# Reading a nanobody interface on a glyoxalase

## The surface to be covered

The nanobody lies across a mostly greasy helix of its target. At one end of the patch are positively charged arginines, and beside it is a more polar group of strand residues. The target is a glyoxalase from an Actinomycetota bacterium, and the sequence shown may be one domain of it. No laboratory affinity measurements support what follows: structures and binding outcomes alike are computed predictions.

Target sequence: MPKSVHHVNLSVPEDGARAEGDWLIAMLGYVEVEGGPDIQAMLEPMGRRVWWFEADDGSQVHLSPNPDHLVVSAAHTAIRLDDDLDPCIGRLEAGGFETRTLAFDGERHVFVTDPAGNLWELVGP

Starting nanobody sequence: QVQLQESGGGLVQAGGSLRLSCAASGRTFNLVIMAWFRQTPGKEREFVAAIDLEDSTTLYADSVKGRLTISRGNAKNTVSLQMNVLKPDDTAVYYCAALSNEFGEYSLYWGQGTQVTVSS

Predicted complex (target, then binder):
Amino acid sequence: MPKSVHHVNLSVPEDGARAEGDWLIAMLGYVEVEGGPDIQAMLEPMGRRVWWFEADDGSQVHLSPNPDHLVVSAAHTAIRLDDDLDPCIGRLEAGGFETRTLAFDGERHVFVTDPAGNLWELVGP
Amino acid sequence: QVQLQESGGGLVQAGGSLRLSCAASGRTFNLVIMAWFRQTPGKEREFVAAIDLEDSTTLYADSVKGRLTISRGNAKNTVSLQMNVLKPDDTAVYYCAALSNEFGEYSLYWGQGTQVTVSS
């Protein structure tokens, strides 16, 4: 039986990881994390890095810069926000990110497109 | 599933030279960096040198710059460390390390180490 999502790896444009990471932090509340100390010691001197972001439950988003980045229609990541949903919508709209809300099954389902063109669904009361 | 095998360690007098080699086997097609680290008993493992396998960029710790040279070996996924003008302070266990990037994920592999002893 699966336990939970460990991480999601998302494609971004080759130069898009910084903008995507900043959006995950500022809009969705992810925390940027580093790889372990040995991995960092090999990456940093070569100008390489991980693009890892952690949620409250320990699940992560990993970004893969990709020169062939493509958006797949309707494919999206859905995350649960409890009390943070309304503040999150506010931050998104203030930042110029258009949201679309659908309400069904007693919850709101808020859709938004991130800087890389990937679709997100934010779920809450 | 990458195995690293070091060779070339041994005893040498100060001022002498050694050449270490490291061969990677197994799932090696996504290796991006190979490196050498060293460790003396009671101290943290320290970086020595690295080579980026995609563009051959090299990097060295300040303590070894100009004396040690990392290079690609003749065989695929092999690196060498040419060690010149060796000092007693270079005495350590030398470890090969390799970093892969498969599916956007980094994995780090270590060899078992080879002893280098530099006598006065």

On the target, the helix offers Ile39, Met42, Leu43 and Met46, with Asp38 at its start. Arg48, Arg49 and Val50 follow in a loop, and His7, Asn9, His62, Ser64 and Pro65 sit on strands. In the starting model, the binder's CDR3 covers much of the helix through Leu99, Tyr106 and Leu108, while its Glu105 hydrogen-bonds to His7, Asn9 and His62. CDR1 adds Ile33 against Met42 and Met46. In CDR2, Asp52 and Glu54 form salt bridges with Arg48.

## CDR3 and CDR1 against the helix

Binder Tyr106, in CDR3, rests on target Leu43 and Val50. What happens when the swap p.Tyr106Gly removes its whole side chain?

Predicted binding is reduced, and the starting design remains the best design so far. The model does not place Gly106 reliably, so its new contacts cannot be read. A likely reason is that glycine has no side chain with which to cover Leu43 and Val50.

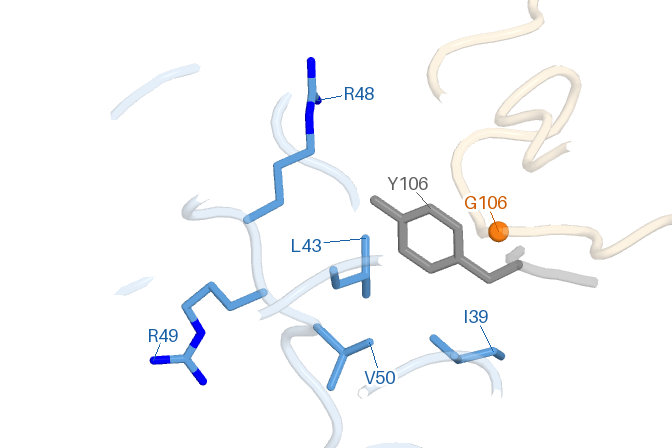
Close-up of p.Tyr106Gly near target Leu43 and Val50, with the old side chain gray, the new one orange and the target's residues blue. Dashes in these pictures mark polar contacts in a single prediction; the discussion ignores those that don't recur across predictions.

Binder Ile33, in CDR1, touches target Met42 and Met46. Does p.Ile33Trp, a much larger hydrophobic residue, suit the same place?

The swap is predicted to be harmless, but it brings no gain, so it is not carried forward. Trp33 keeps Met46 and loses Met42. Around it, binder Phe37 gains Ala41 and Phe47 gains Pro45, while Leu59 trades Pro45 for Met46 and Glu54 loses its salt bridge with Arg48. The gains and losses may roughly cancel.

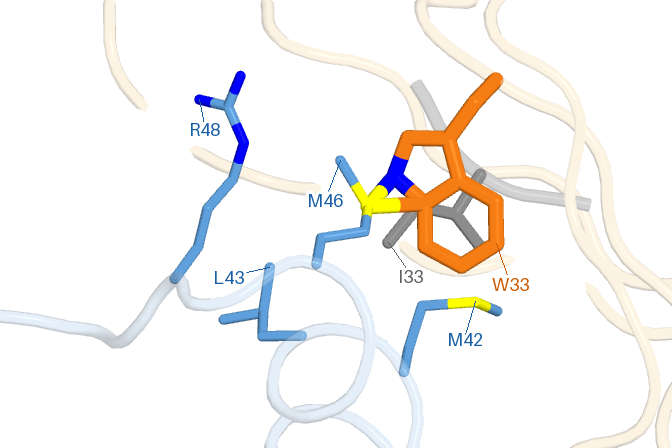
Close-up of p.Ile33Trp near target Met42 and Met46.

The next variant combines p.Phe29Ser and p.Ile33Val in CDR1 with p.Ala98Val in CDR3. Phe29 has no steady contact with the target, Ile33 lies on Met42 and Met46, and Ala98 only grazes Met42. How does the trio fare?

Predicted binding is improved, and all three swaps are carried forward. Yet the contacts hardly move: Val33 still meets Met42 and Met46, Val98 still grazes Met42, and Ser29 remains without a steady partner. The contacts do not explain the gain, and nothing here shows which swap earns it.

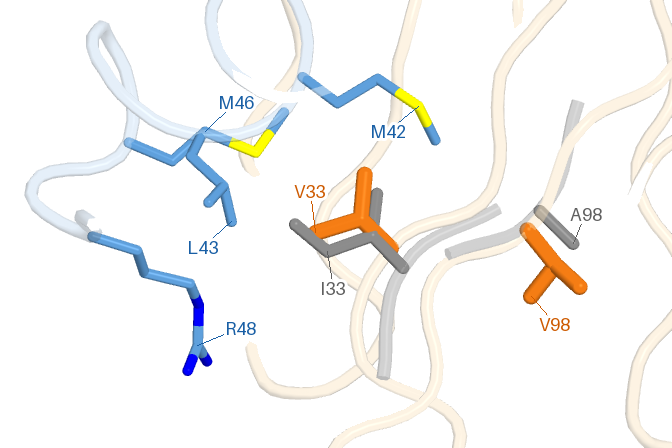
Close-up of p.Ile33Val and p.Ala98Val near target Met42 and Met46.

Back at binder Tyr106, still on Leu43 and Val50, p.Tyr106His keeps an aromatic ring but makes it smaller and more polar. Is a ring enough?

The modelled interaction gets weaker, so tyrosine stays. His106 still reaches Leu43 and Val50, and neighboring Glu105 even gains a packing contact with His7. The contact list therefore does not account for the loss; histidine's smaller, more polar ring may simply cover these hydrophobic residues less well.

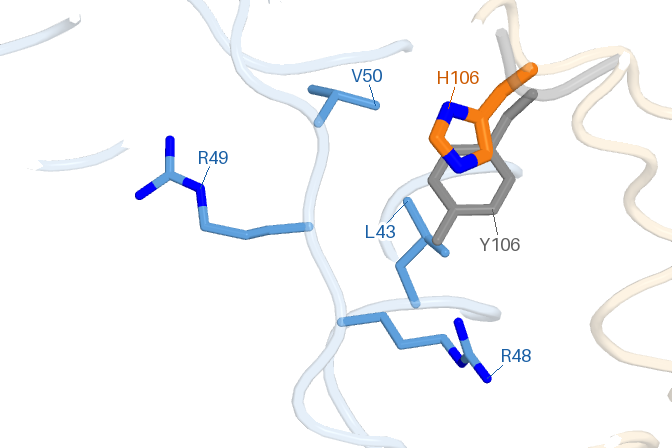
Close-up of p.Tyr106His near target Leu43 and Val50.

## The strand side of CDR3

Binder Asn101 has no steady contact with the target. What does p.Asn101Tyr do with a large aromatic side chain there?

The swap is predicted to be helpful and becomes part of the best design so far. Tyr101 now lightly touches target Ser64 and Pro65. Since this is the only change, the gain belongs to it, and the likely reason is the added reach and nonpolar surface of tyrosine, though the new contacts are slight.

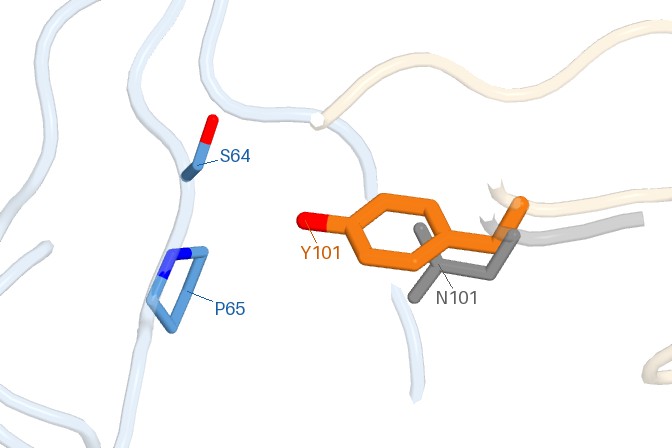
Close-up of p.Asn101Tyr near target Ser64 and Pro65.

Three neighboring CDR3 residues now change together: p.Tyr101Asp, p.Glu102Asp and p.Phe103Leu. Tyr101 lightly touches Ser64 and Pro65, Glu102 has no steady contact, and Phe103 grazes Asn9. Can the loop take all three?

This variant is expected to hurt binding badly, and none of its swaps is kept. The model gives no dependable placement for the three new residues. Losing two aromatic side chains at once may matter, but the trio cannot be untangled.

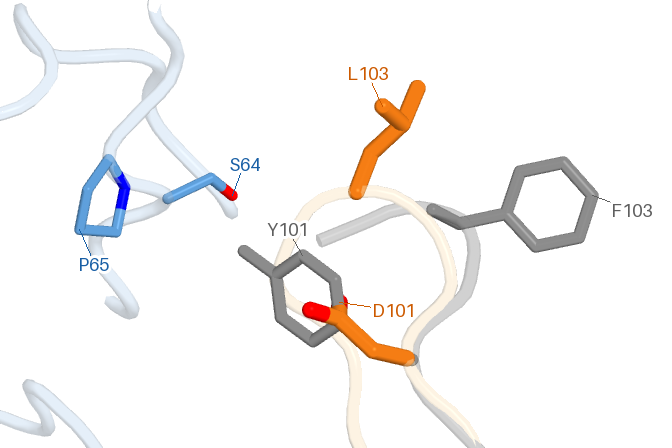
Close-up of p.Tyr101Asp and p.Phe103Leu near target Ser64 and Pro65, with the variant laid onto the earlier design's pose.

Another trio spans all three loops: p.Val32Thr in CDR1, p.Glu54Asp in CDR2 and p.Gly104Asp in CDR3. Val32 grazes Arg48, Glu54 forms a salt bridge with Arg48, and the backbone of Gly104 hydrogen-bonds to Asn9. What becomes of these links?

Predicted binding is greatly reduced, and the best design so far stands. Thr32 still grazes Arg48, but Asp54 now does no more than that. Asp104 packs against Ser64 in place of the hydrogen bond to Asn9, and Leu99 loses Ile39. Losing two polar links at once is a plausible cause, though no single swap can be blamed.

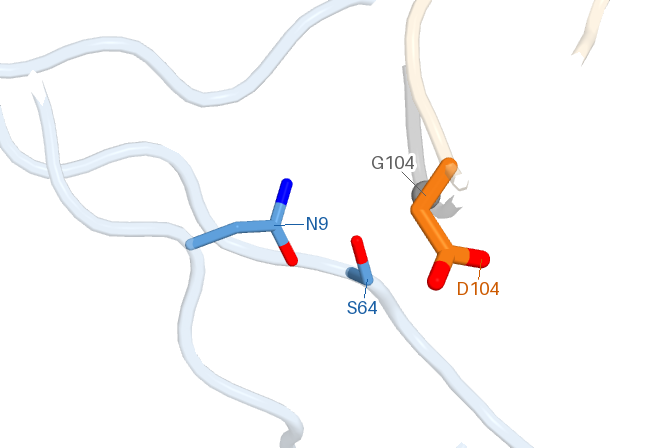
Close-up of p.Gly104Asp near target Asn9 and Ser64.

Now p.Gly104Ser joins p.Tyr106Asn. Gly104 supplies its backbone hydrogen bond to Asn9, and Tyr106 covers Leu43 and Val50. Can two small polar side chains take over?

The pair is predicted to be strongly harmful and is dropped. Neither new residue is placed with confidence, so the lost contacts cannot be traced. Asparagine lacks tyrosine's aromatic surface, which may contribute, but the share due to Ser104 remains unknown.

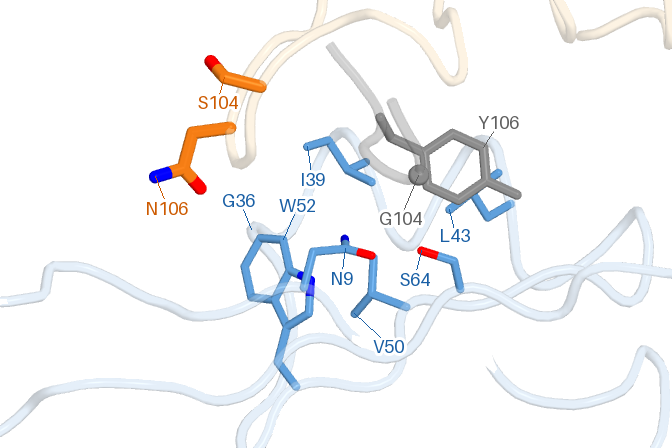
Close-up of p.Gly104Ser and p.Tyr106Asn near target Asn9, Leu43 and Val50, with the variant laid onto the earlier design's pose.

## The helix center and its arginine edge

Binder Leu99, in CDR3, packs against target Ile39, Met42 and Leu43. Does p.Leu99Val, hydrophobic but shorter, still fill the space?

The modelled interaction gets weaker, and leucine remains. Val99 keeps Ile39 and Met42 but loses Leu43, while binder Val32 gains Arg48. The smaller side chain probably covers too little of the helix, and the new contact at Arg48 does not make up for it.

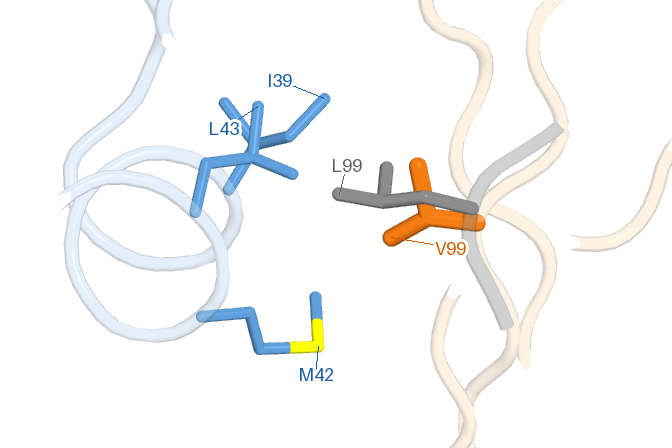
Close-up of p.Leu99Val near target Ile39, Met42 and Leu43.

In CDR2, p.Ile51Arg is paired with p.Glu54Asp. Ile51 only grazes Met46, whereas Glu54 holds Arg48 through a salt bridge. Does the shorter acid still serve, with a new positive charge nearby?

Predicted binding is unchanged, so neither swap is carried forward. Arg51 still grazes Met46, and Asp54 keeps the salt bridge with Arg48. The likely reason is that the negative charge facing Arg48 is preserved.

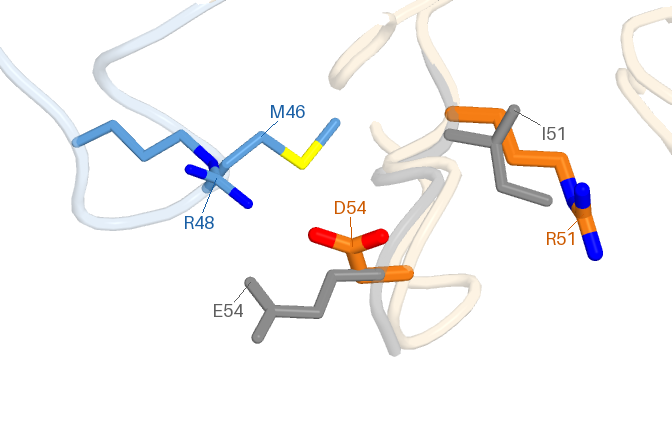
Close-up of p.Ile51Arg and p.Glu54Asp near target Met46 and Arg48.

Two CDR3 positions change next: p.Ala97Ser, where alanine packs on Met42, and p.Tyr106Met, where tyrosine covers Leu43 and Val50. Can a flexible hydrophobic chain replace the ring?

The variant is expected to hurt, and the best design so far is unchanged. Ser97 merely grazes Met42, and Met106 keeps Leu43 but loses Val50. Both positions lose hydrophobic contact, which fits the weaker prediction without dividing the blame.

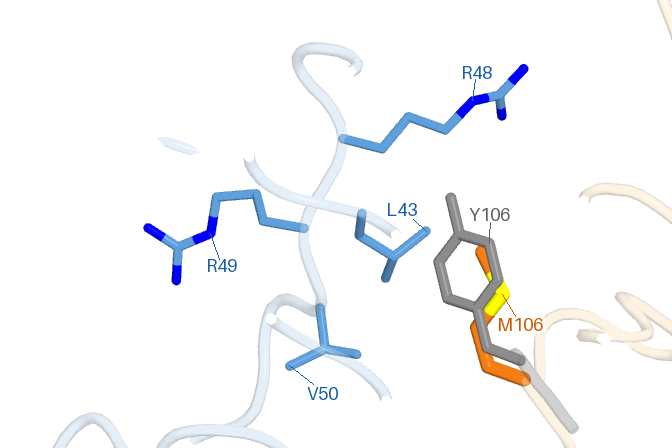
Close-up of p.Tyr106Met near target Leu43 and Val50.

Binder Thr57, in CDR2, packs on Met46, while its neighbor Thr58 has no steady contact. What follows from p.Thr57Met together with p.Thr58Ser?

Together they are predicted to be harmless, and with no gain they are left out. Met57 only grazes Met46, and Ser58 still lacks a steady partner. The contact made by Thr57 probably contributes little to the prediction.

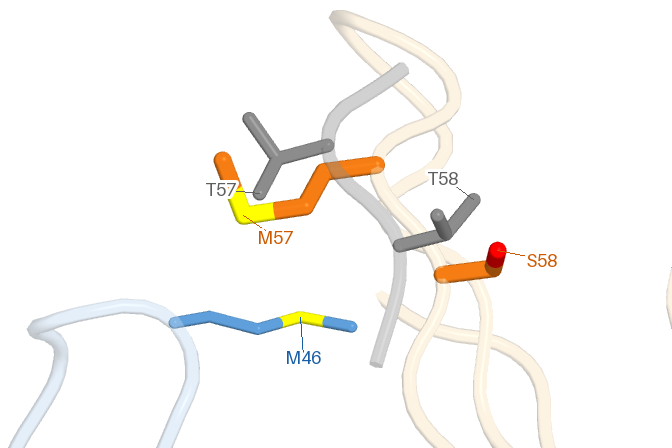
Close-up of p.Thr57Met and p.Thr58Ser near target Met46.

The next variant joins p.Leu59Val in CDR2 to p.Leu99Ile in CDR3. Leu59 packs on Pro45; Leu99 covers Ile39, Met42 and Leu43. Do these branched side chains fit?

Predicted binding is improved, and both swaps enter the best design so far. Val59 keeps Pro45 and adds Met46, Ile99 keeps all three of its helix partners, and Val32 gains Arg48. Preserved hydrophobic cover, with a little added, is a reasonable explanation, but the gain belongs to the pair.

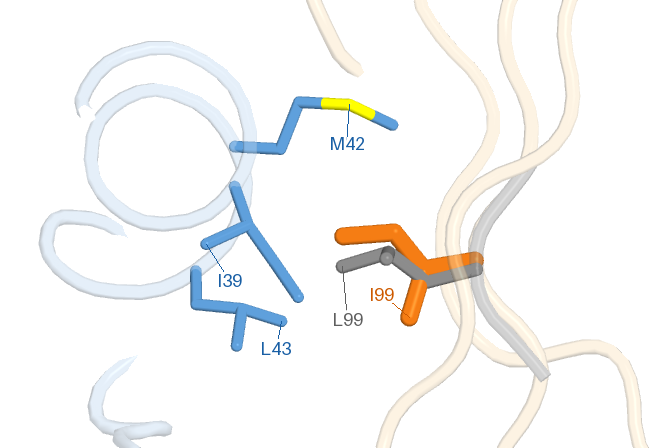
Close-up of p.Leu99Ile near target Ile39, Met42 and Leu43.

## Leu108 and Tyr106 over the helix

Binder Leu108, near the end of CDR3, packs on Met42. Is p.Leu108Tyr, larger and aromatic, an upgrade?

The swap is predicted to be harmful, so leucine stays. Tyr108 itself touches more, reaching Asp38, Ile39 and Met42. Phe37, Phe47 and Ala50 also gain contacts with Ala41, Pro45 and Met46 respectively. However, Val33 and Ala35 both lose Met42, and Phe37 loses Asp38. The bulkier residue may disturb its neighbors' packing.

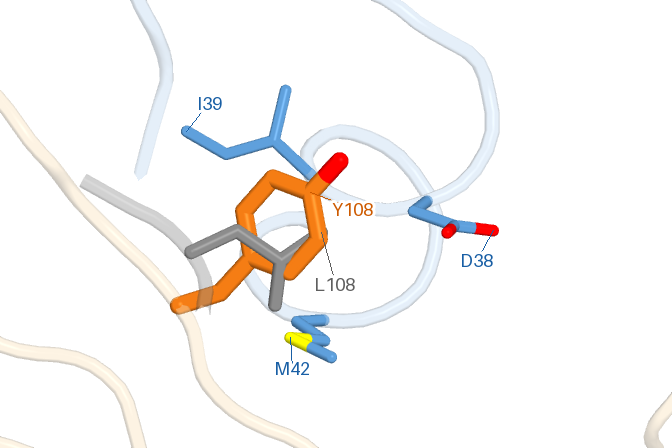
Close-up of p.Leu108Tyr near target Asp38, Ile39 and Met42.

In the best design so far, Tyr106 packs on target Leu43 and Arg49. How does p.Tyr106Arg, long but positively charged, behave there?

Predicted binding is greatly reduced, and tyrosine is retained. Arg106 only grazes Leu43, Arg49 and Val50. Elsewhere, Val32 loses Arg48, Thr57 loses Met46, and Glu105 loses its packing on His62. Placing a positive charge beside the target's own arginines is a likely cause.

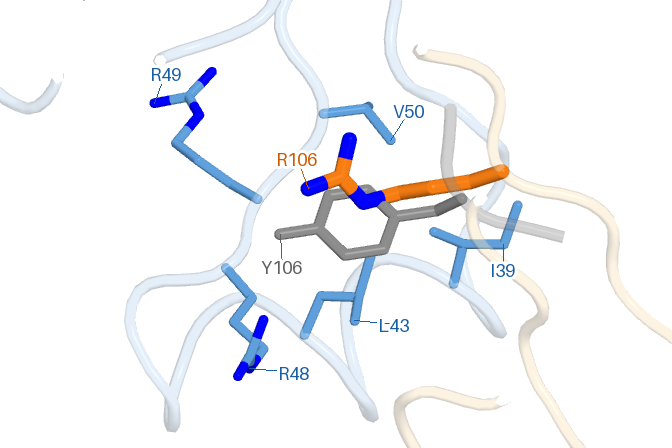
Close-up of p.Tyr106Arg near target Leu43, Arg48, Arg49 and Val50.

The overall best is therefore the design carrying p.Phe29Ser, p.Ile33Val, p.Leu59Val, p.Ala98Val, p.Leu99Ile and p.Asn101Tyr. Its predicted binding is far better than the starting design's, and its modelled interface is confident.

Final nanobody sequence: QVQLQESGGGLVQAGGSLRLSCAASGRTSNLVVMAWFRQTPGKEREFVAAIDLEDSTTVYADSVKGRLTISRGNAKNTVSLQMNVLKPDDTAVYYCAVISYEFGEYSLYWGQGTQVTVSS

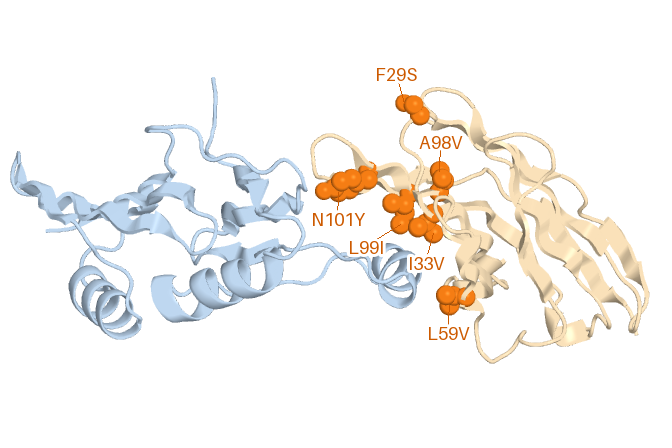
The whole final complex, with the target pale blue, the binder pale orange and the side chains that differ from the start shown as orange spheres.

## What this target wants from a binder

The predictions favor hydrophobic side chains of the right size over the helix. At binder position 99, isoleucine or leucine covers Ile39, Met42 and Leu43, while valine alone falls short. Position 108 favors leucine over tyrosine. Position 33 accepts valine, isoleucine or even tryptophan, so size matters less there.

Position 106 favors tyrosine most clearly. Glycine, histidine and arginine each weaken the prediction on their own, and asparagine and methionine do so in company. A positive charge there is best avoided.

Toward Ser64 and Pro65, tyrosine at position 101 is favored over asparagine. Glycine at 104 looks worth keeping for its backbone hydrogen bond to Asn9, though its replacements were tried only alongside other swaps.

Facing Arg48, an acid at position 54 makes sense. Aspartate serves in one variant but loses the salt bridge in another, so glutamate is the safer choice. Asp52 and Glu105 also make polar links in the final model, but no swap tests them.

The wider lesson is that counting contacts is not enough: a residue can touch more of the target while its neighbors lose their hold.